A nanobody against an SprT-like protein

The target is an SprT-like domain-containing protein from Gammaproteobacteria, possibly a single domain of it.

Target sequence: MKLNDFEVLVSKPVYEKLVVEYGFLKQWRIDFDHAKKRAGMCQLEGKKISLSRHHISQNSVEMVTDTLLHEYAHAIAFELYQERGHGIVWQKIALTIGAKPKATGRFNLPDAPWALVHQCPKSKNIELLAYRYRRNKKITQFFLIGKPETKGELQYLSRDEYEAHLFLKSQTS

Starting nanobody: QVQLVESGGGLVQVGGSLRLSCVVSGSDLSKNFIGWYRQAPGKRREMVADIFPDGSLIYAGSVKGRFTISRDNAKKTSYLQMNNVKPEDTGVYYCRLVKSNQYWGQGTQVTVSS

The predicted pose of the binder on its target:
Amino acid sequence: MKLNDFEVLVSKPVYEKLVVEYGFLKQWRIDFDHAKKRAGMCQLEGKKISLSRHHISQNSVEMVTDTLLHEYAHAIAFELYQERGHGIVWQKIALTIGAKPKATGRFNLPDAPWALVHQCPKSKNIELLAYRYRRNKKITQFFLIGKPETKGELQYLSRDEYEAHLFLKSQTS
Amino acid sequence: QVQLVESGGGLVQVGGSLRLSCVVSGSDLSKNFIGWYRQAPGKRREMVADIFPDGSLIYAGSVKGRFTISRDNAKKTSYLQMNNVKPEDTGVYYCRLVKSNQYWGQGTQVTVSS
């Protein structure tokens, strides 16, 4: 959706509906950020909801509405129960206010820029472990589960470098 | 005006039972959150049991299988049945109603003695 339409099509209708039942939401603020890996975030102690400009611009009114309701469910769960995360309290509140009761949704997000890999020191073979939006500066202190001898064998490649490696491997096999 | 009055607190022996009552005036209980919370000295208030607007129940892990929350909508009363009480159950027990705002009772003391 267009970012300029967010207030009229999403924020105002959602707030006006929820504040009737949850008056404490008057103390909460909505900000925008430039996050690439998350659609929204709820800062509980600061009473602030942050929404990704990328998520809003790349998704439908329906999906952006669900993201906002997801973050409001965190605010409500915190105000009423001091609960954090996506446990049973959050799930029940999400259902009550019309958000999907799942921690993850199907969103159009930027691709994660980093591939966390294990490289065998003898064969030089590379195995993908995960894609990450952030690198862990302490990655050399980690190892594969059940294989402590692999300490220091984990590293990050850029996503482009990793995918180039896969392409070359598929052509030589 | 919404008011909540707890009763039934007191001294109870370890392994014993106690029933708390919360009478609500100025609101009904149906389609609202109604629940019980407790606060021990030096600790923050914690949820014990709650009834959601859809009638589903939730319990703190520490009381599951020992405590039972219920309500009587006609009497506008919520109950907390406390069975097999432990010393850790000692504290002030509060009733809470959520209807546009949060409403709290004054609390009732429960003391578990050996």
């Amino acid at each position: 959706m267009k970012l300029n339409d967010f207030e009229v099509l999403v924020s105002k209708p959602v707030y006006e509906k929820l504040v009737v039942e949850y008056g404490f939401l008057k103390q909460w603020r909505i900000d925008f950020d430039h996050a690439k890996k998350r659609a929204g975030m709820c800062q509980l102690e600061g009473k602030k909801i942050s929404l990704s400009r990328h998520h809003i611009s790349q998704n439908s009114v329906e999906m952006v509405t669900d993201t906002l309701l997801h973050e409001y469910a965190h605010a409500i769960a915190f105000e009423l129960y001091q609960e954090r995360g996506h446990g049973i309290v959050w799930q029940k509140i999400a259902l009550t206010i019309g958000a999907k009761p799942k921690a993850t949704g199907r969103f159009n997000l930027p691709d994660a820029p980093w591939a966390l890999v294990h490289q065998c020191p003898k064969s030089k073979n590379i195995e993908l472990l995960a894609y990450r939006y952030r690198r862990n500066k302490k990655i050399t202190q980690f190892f594969l589960i059940g294989k402590p001898e692999t300490k220091g064998e984990l590293q990050y490649l850029s996503r482009d470098e990793y995918e180039a490696h896969l392409f070359l491997k598929s052509q030589t096999s | 005006q919404v008011q909540l009055v707890e009763s039934g607190g007191g001294l109870v022996q370890v392994g014993g039972s106690l029933r708390l009552s919360c009478v609500v005036s100025g609101s009904d209980l149906s389609k609202n959150f109604i629940g019980w919370y407790r606060q021990a000295p030096g600790k923050r208030r914690e949820m014990v049991a709650d009834i959601f607007p859809d009638g589903s129940l939730i319990y703190a892990g520490s009381v599951k299988g020992r405590f039972t929350i219920s309500r009587d909508n006609a009497k506008k009363t919520s109950y907390l049945q406390m069975n097999n009480v432990k010393p850790e159950d000692t504290g002030v027990y509060y009733c809470r109603l959520v209807k546009s705002n949060q409403y709290w009772g004054q609390g009732t003391q429960v003391t578990v003695s050996s």

The site is largely helical. The starting nanobody meets target residues Val20, Tyr22 and Gly23, the run from Glu79 through Leu80 to Tyr81, and Ile88 and Lys92. Numbering is sequential along each chain and follows no antibody scheme.

All structures and outcomes here come from computed models of the complex, and none is measured. Each step makes one or two replacements in the current lead, the best design so far, and is compared with it.

Step 1. Phe33Gly in CDR1 and Phe52Tyr in CDR2 together give a large predicted loss. In the lead, Phe33 rests against target Tyr22 and Tyr81, and Phe52 against target Tyr81 and Lys92. The variant has no reliable placement on the target. Glycine removes one ring and tyrosine adds a hydroxyl to the other, but their effects cannot be separated.

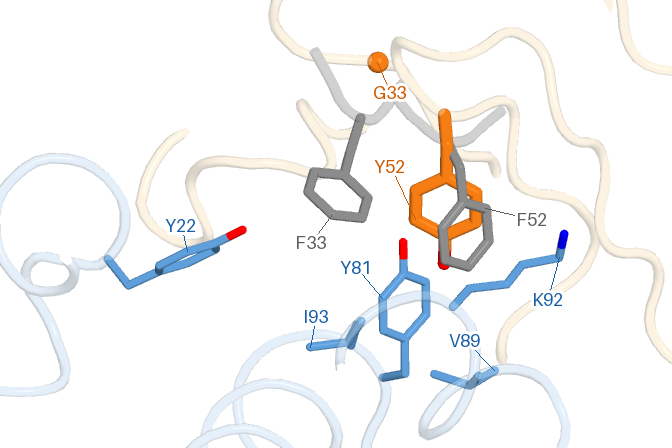
Phe33Gly and Phe52Tyr on the earlier pose near target Tyr22, Tyr81 and Lys92, with old side chains gray, new ones orange and target residues blue. The close-ups each come from a single predicted structure, whose polar contacts are dashed; only those that persist from model to model count as bonds in the text.

Step 2. Arg96Glu, in CDR3, is predicted to diminish binding sharply. The arginine lies against target Leu80 and hydrogen-bonds to its backbone, presumably at the carbonyl oxygen. Glutamate cannot donate that bond and would face the oxygen with a negative charge, which may be why the model finds no convincing complex.

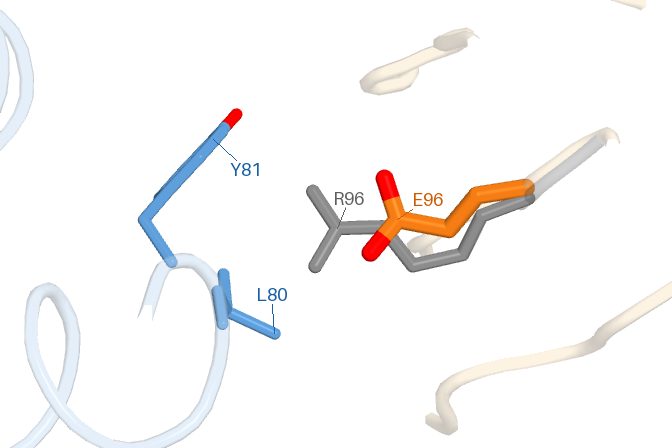
Arg96Glu on the earlier pose, beside target Leu80 and Tyr81.

Step 3. Arg96Lys scores below the current lead, though by less than glutamate does. Lysine keeps the positive charge, yet its docking is uncertain. The contact with target Leu80 seems to need the reach and flat, hydrogen-bonding guanidinium group of arginine as well.

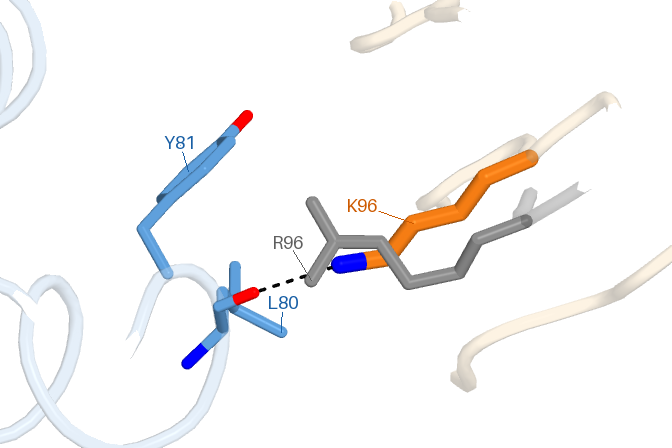
Arg96Lys with target Leu80 and Tyr81.

Step 4. Asp50Glu with Ser56Lys, both in CDR2, brings a predicted loss. Asp50 touches and hydrogen-bonds to target Tyr81, while Ser56 hydrogen-bonds to target Lys92. The pair lengthens the acid and puts a positive charge near that lysine. Either could explain why no dependable pose emerges.

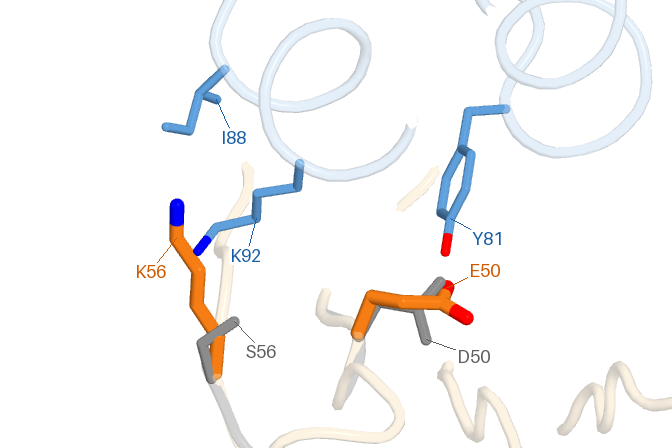
Asp50Glu and Ser56Lys on the earlier pose, near target Tyr81, Ile88 and Lys92.

Step 5. Val98Asn, in CDR3, is predicted to diminish binding. Valine makes a hydrophobic contact with target Leu80, and the variant cannot be placed with confidence. A polar amide is probably a poor partner for leucine, which offers no side-chain hydrogen bonds.

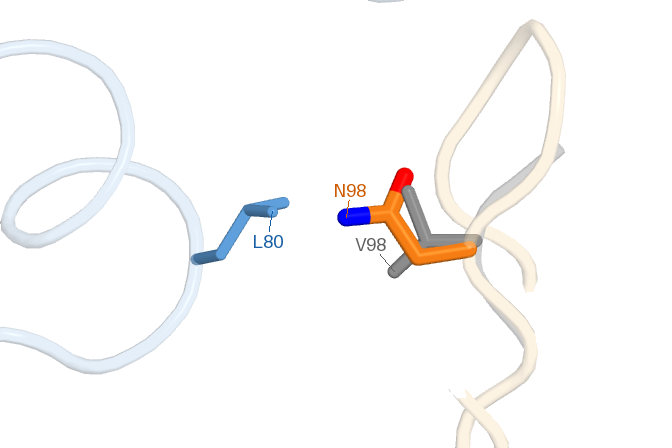
Val98Asn on the earlier pose, next to target Leu80.

Step 6. The CDR3 pair Val98Asp and Gln102Tyr scores far below the lead. Both original residues touch target Leu80, and Gln102 also hydrogen-bonds to the backbone of target Glu79. The new complex is poorly defined. A charge beside leucine looks costly, in keeping with step 5, but the bulky tyrosine may contribute too.

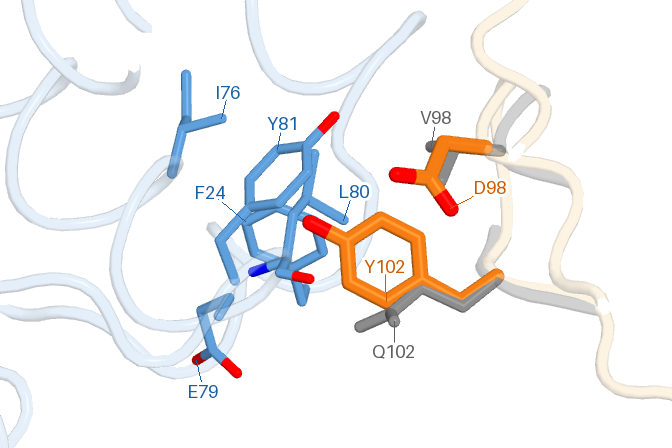
Val98Asp and Gln102Tyr on the earlier pose, with target Phe24, Ile76, Glu79 and Leu80.

Step 7. Combining Asp50Glu with Phe52Gln produces a large predicted loss. Both replacements alter partners of target Tyr81, and glutamine also puts a polar group where a ring met target Lys92. The nanobody finds no settled position, and this step alone cannot divide the blame.

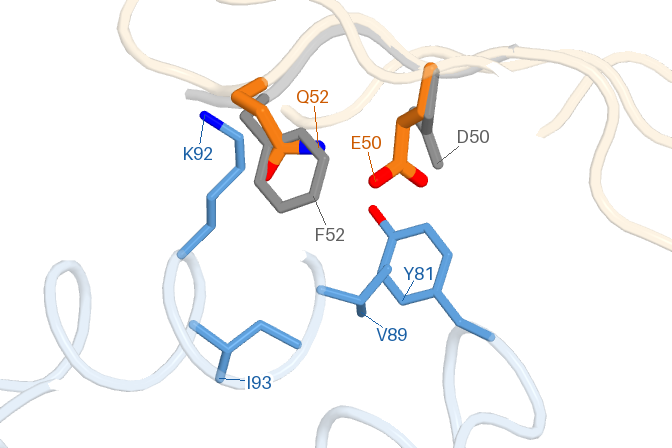
Asp50Glu and Phe52Gln on the earlier pose, near target Tyr81, Val89, Lys92 and Ile93.

Step 8. Arg96Tyr and Ser100Tyr, both in CDR3, are together predicted to diminish binding greatly. In the lead, Arg96 holds target Leu80, while Ser100 hydrogen-bonds to the backbone of target Val20 and pairs main chain to main chain with target Gly23. No trustworthy pose remains. Given steps 2 and 3, losing the arginine could suffice, so tyrosine at 100 cannot be judged.

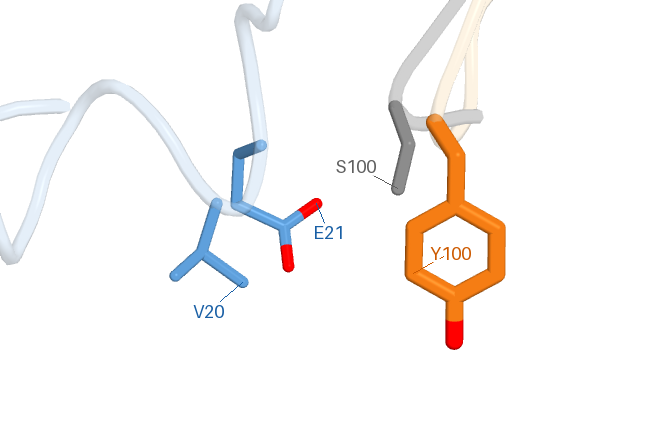
Ser100Tyr on the earlier pose, beside target Val20 and Glu21.

Step 9. Phe33Met scores below the current lead. Methionine is hydrophobic too, but the model no longer docks the nanobody convincingly. Its flexible chain probably fits against target Tyr22 and Tyr81 less well than a flat aromatic ring.

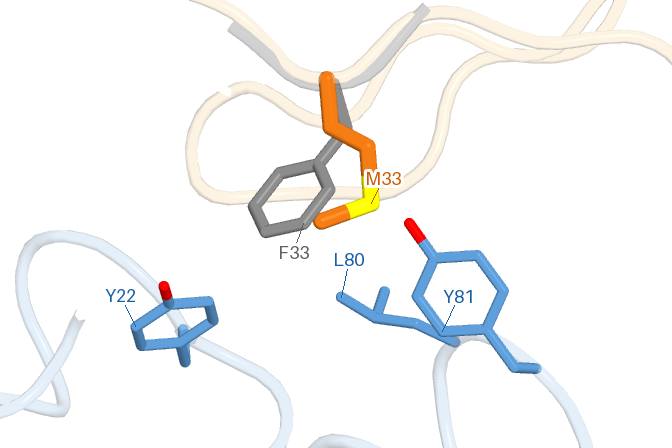
Phe33Met on the earlier pose, among target Tyr22, Leu80 and Tyr81.

Step 10. Ser100Asn scores about level with the lead and is not kept. The hydrogen bond to target Val20 goes, while the main-chain bond with target Gly23 survives. This suggests that the backbone matters more here than the serine hydroxyl.

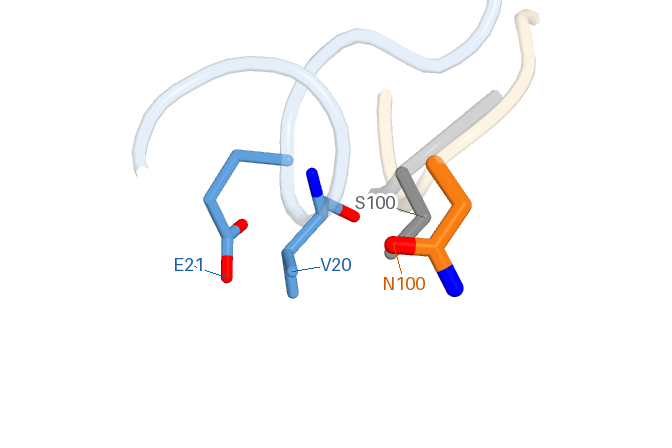
Ser100Asn with target Val20 and Glu21.

Step 11. With Asp50Tyr there is a predicted loss, and the binding geometry becomes uncertain. A large ring replaces the short carboxylate that hydrogen-bonds to target Tyr81. It probably cannot reproduce that bond in the same space.

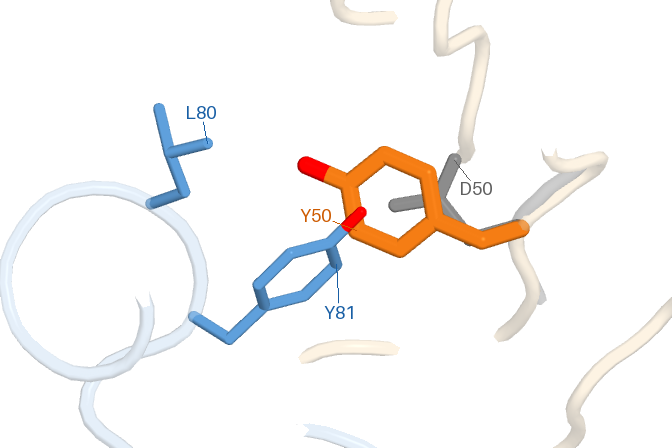
Asp50Tyr on the earlier pose, near target Leu80 and Tyr81.

Step 12. Phe52Gln, now on its own, scores far below the lead. The ring's contacts with target Tyr81 and Lys92 give way to an unreliable pose. This replacement is enough to account for step 7, and it suggests that the position needs a nonpolar side chain.

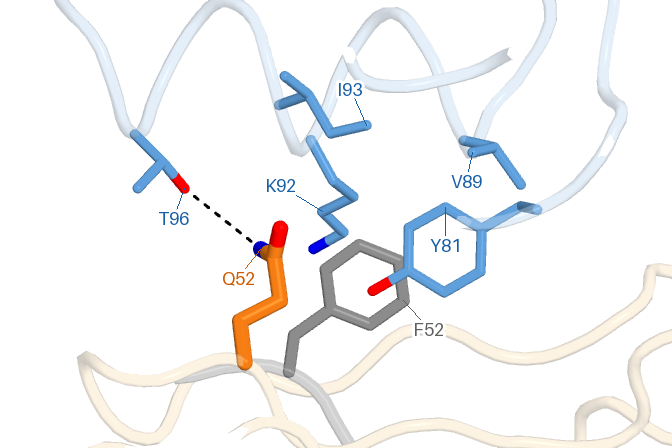
Phe52Gln with target Tyr81, Val89, Lys92, Ile93 and Thr96.

Step 13. Phe33Tyr is predicted to boost binding and becomes the current lead. The ring still lies against target Tyr22 and Tyr81, now also touches target Leu80, and gains a hydrogen bond to Tyr22. Elsewhere, binder Pro53 meets target Thr96, while binder Tyr37 loses its bond to the Leu80 backbone and binder Arg96 keeps its bond but loses its packing there. Retaining the ring while adding a polar anchor probably explains the improvement.

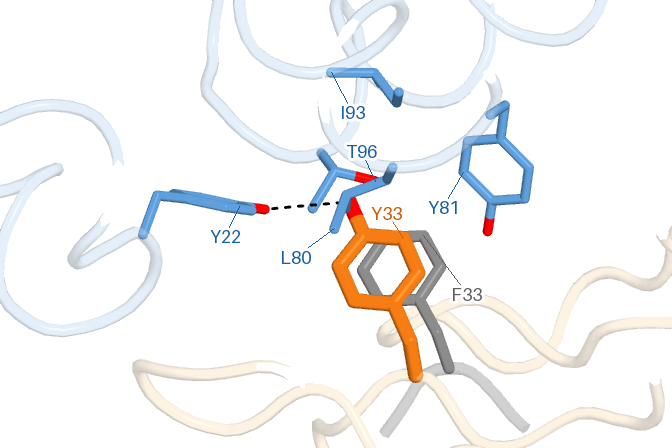
Phe33Tyr among target Tyr22, Leu80, Tyr81, Ile93 and Thr96.

Step 14. Phe52Leu with Asp54Asn, both in CDR2, gives a predicted gain, and both are carried forward alongside Tyr33. Leu52 keeps the contact with target Lys92 but trades target Tyr81 for Ile93. Asn54 touches target Trp114, where aspartate had no consistent partner. Binder Met47 now meets target Tyr81, Ser56 lies against target Lys92, and Tyr37 regains its bond to target Leu80, though Gln102 loses its bond to target Glu79. Leucine stays nonpolar, and a neutral amide may suit tryptophan better than an acid, but neither can be credited alone.

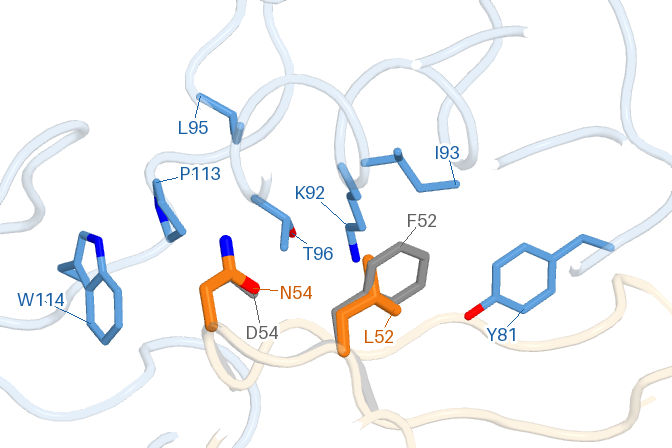
Phe52Leu and Asp54Asn near target Lys92, Ile93 and Trp114, with the old binder laid onto the new pose.

Step 15. Asp50Ile is predicted to diminish binding severely. Aspartate still hydrogen-bonds to target Tyr81 in the current lead, whereas isoleucine has no group that can, and the variant has no well-defined pose. Hydrophobic contact apparently cannot stand in for that bond.

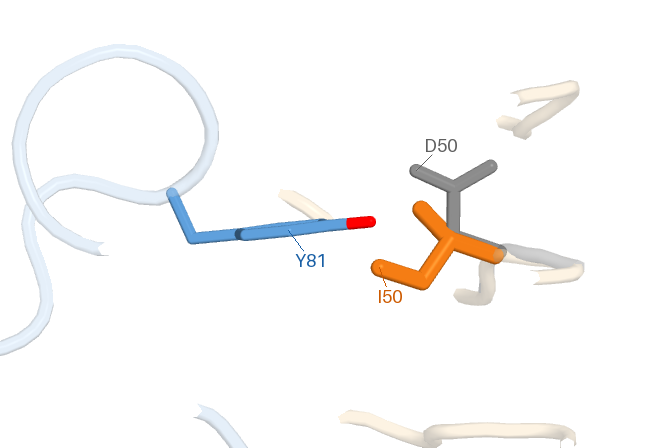
Asp50Ile on the earlier pose, beside target Tyr81.

Step 16. Asp50His scores far below the lead, with its placement in doubt. Histidine can form hydrogen bonds, but it is bulkier and lacks the negative charge. Taken with the other replacements here, this suggests that target Tyr81 is best matched by a short carboxylate.

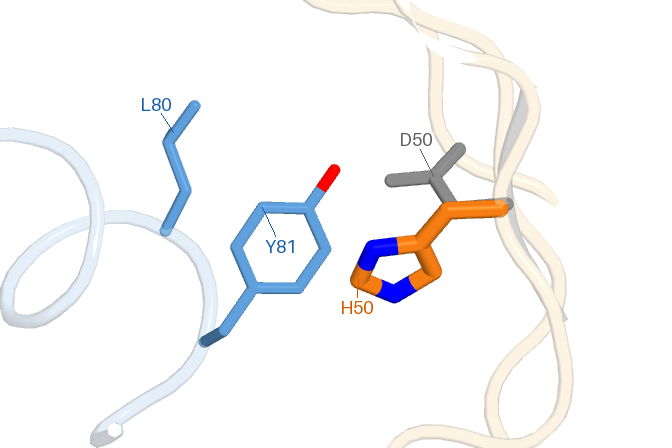
Asp50His on the earlier pose, with target Leu80 and Tyr81.

Step 17. Ile58Tyr, in CDR2, brings a large predicted loss. In the current lead, the isoleucine nestles against target Tyr81 and Val89, and the variant cannot be docked reliably. A longer, rigid ring with a polar tip may not fit this hydrophobic patch.

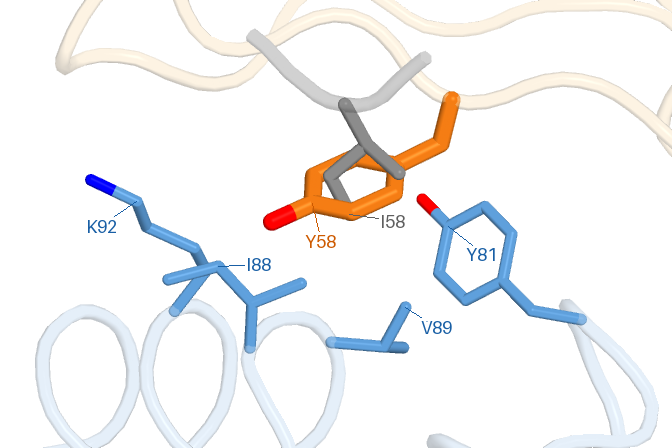
Ile58Tyr with target Tyr81, Ile88, Val89 and Lys92.

Step 18. Asn32Lys, in CDR1, scores above the current lead and is kept. Neither asparagine nor lysine touches the target consistently, so the contacts do not explain the predicted gain. An effect on loop shape or overall charge is possible.

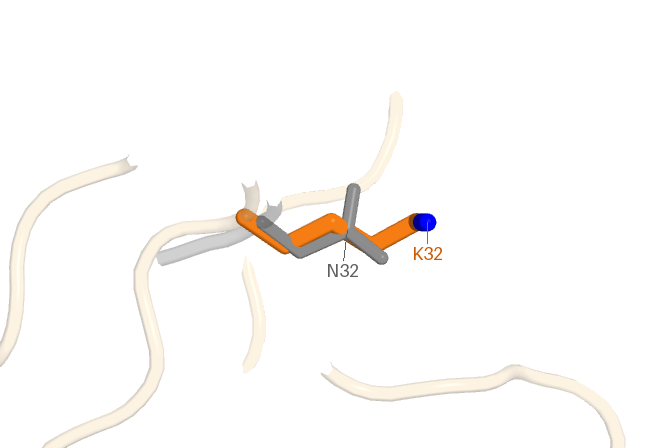
Asn32Lys, with no target residue close enough to be drawn.

The best design carries Asn32Lys, Phe33Tyr, Phe52Leu and Asp54Asn. It is predicted to bind far better than the starting nanobody, although its modelled interface is only moderately confident.

Final nanobody: QVQLVESGGGLVQVGGSLRLSCVVSGSDLSKKYIGWYRQAPGKRREMVADILPNGSLIYAGSVKGRFTISRDNAKKTSYLQMNNVKPEDTGVYYCRLVKSNQYWGQGTQVTVSS

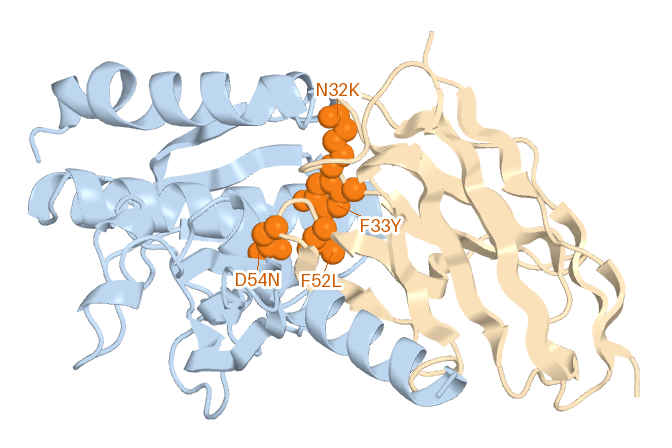
The final complex, with the target pale blue, the binder pale orange and the side chains that differ from the start as orange spheres.

The final model also has contacts that no step probes directly. The backbone of binder Gly55 hydrogen-bonds to target Ser158, and that of Leu57 to target Lys92 and Asp160. In the framework, Arg71 forms a salt bridge with target Glu161, and Thr68 and Gln81 touch target Leu168.

The predictions favor a binder built around target Leu80 and Tyr81, flanked by Tyr22 and by Lys92 and Ile93. For Leu80, they favor arginine at binder position 96 to bond to the backbone and a nonpolar valine at 98. For Tyr81, they favor aspartate at 50, a compact isoleucine at 58 and an aromatic ring at 33, preferably tyrosine, which also bonds to Tyr22. Binder position 52 does best with a nonpolar side chain, with leucine favored in combination with Asn54. Position 100 accepts serine or asparagine, and lysine is preferred at 32 for reasons that remain unclear. The predictions argue against swapping out Asp50 or Arg96, removing the ring at 33, placing polar amides at 52 or 98, and enlarging Ile58 to tyrosine.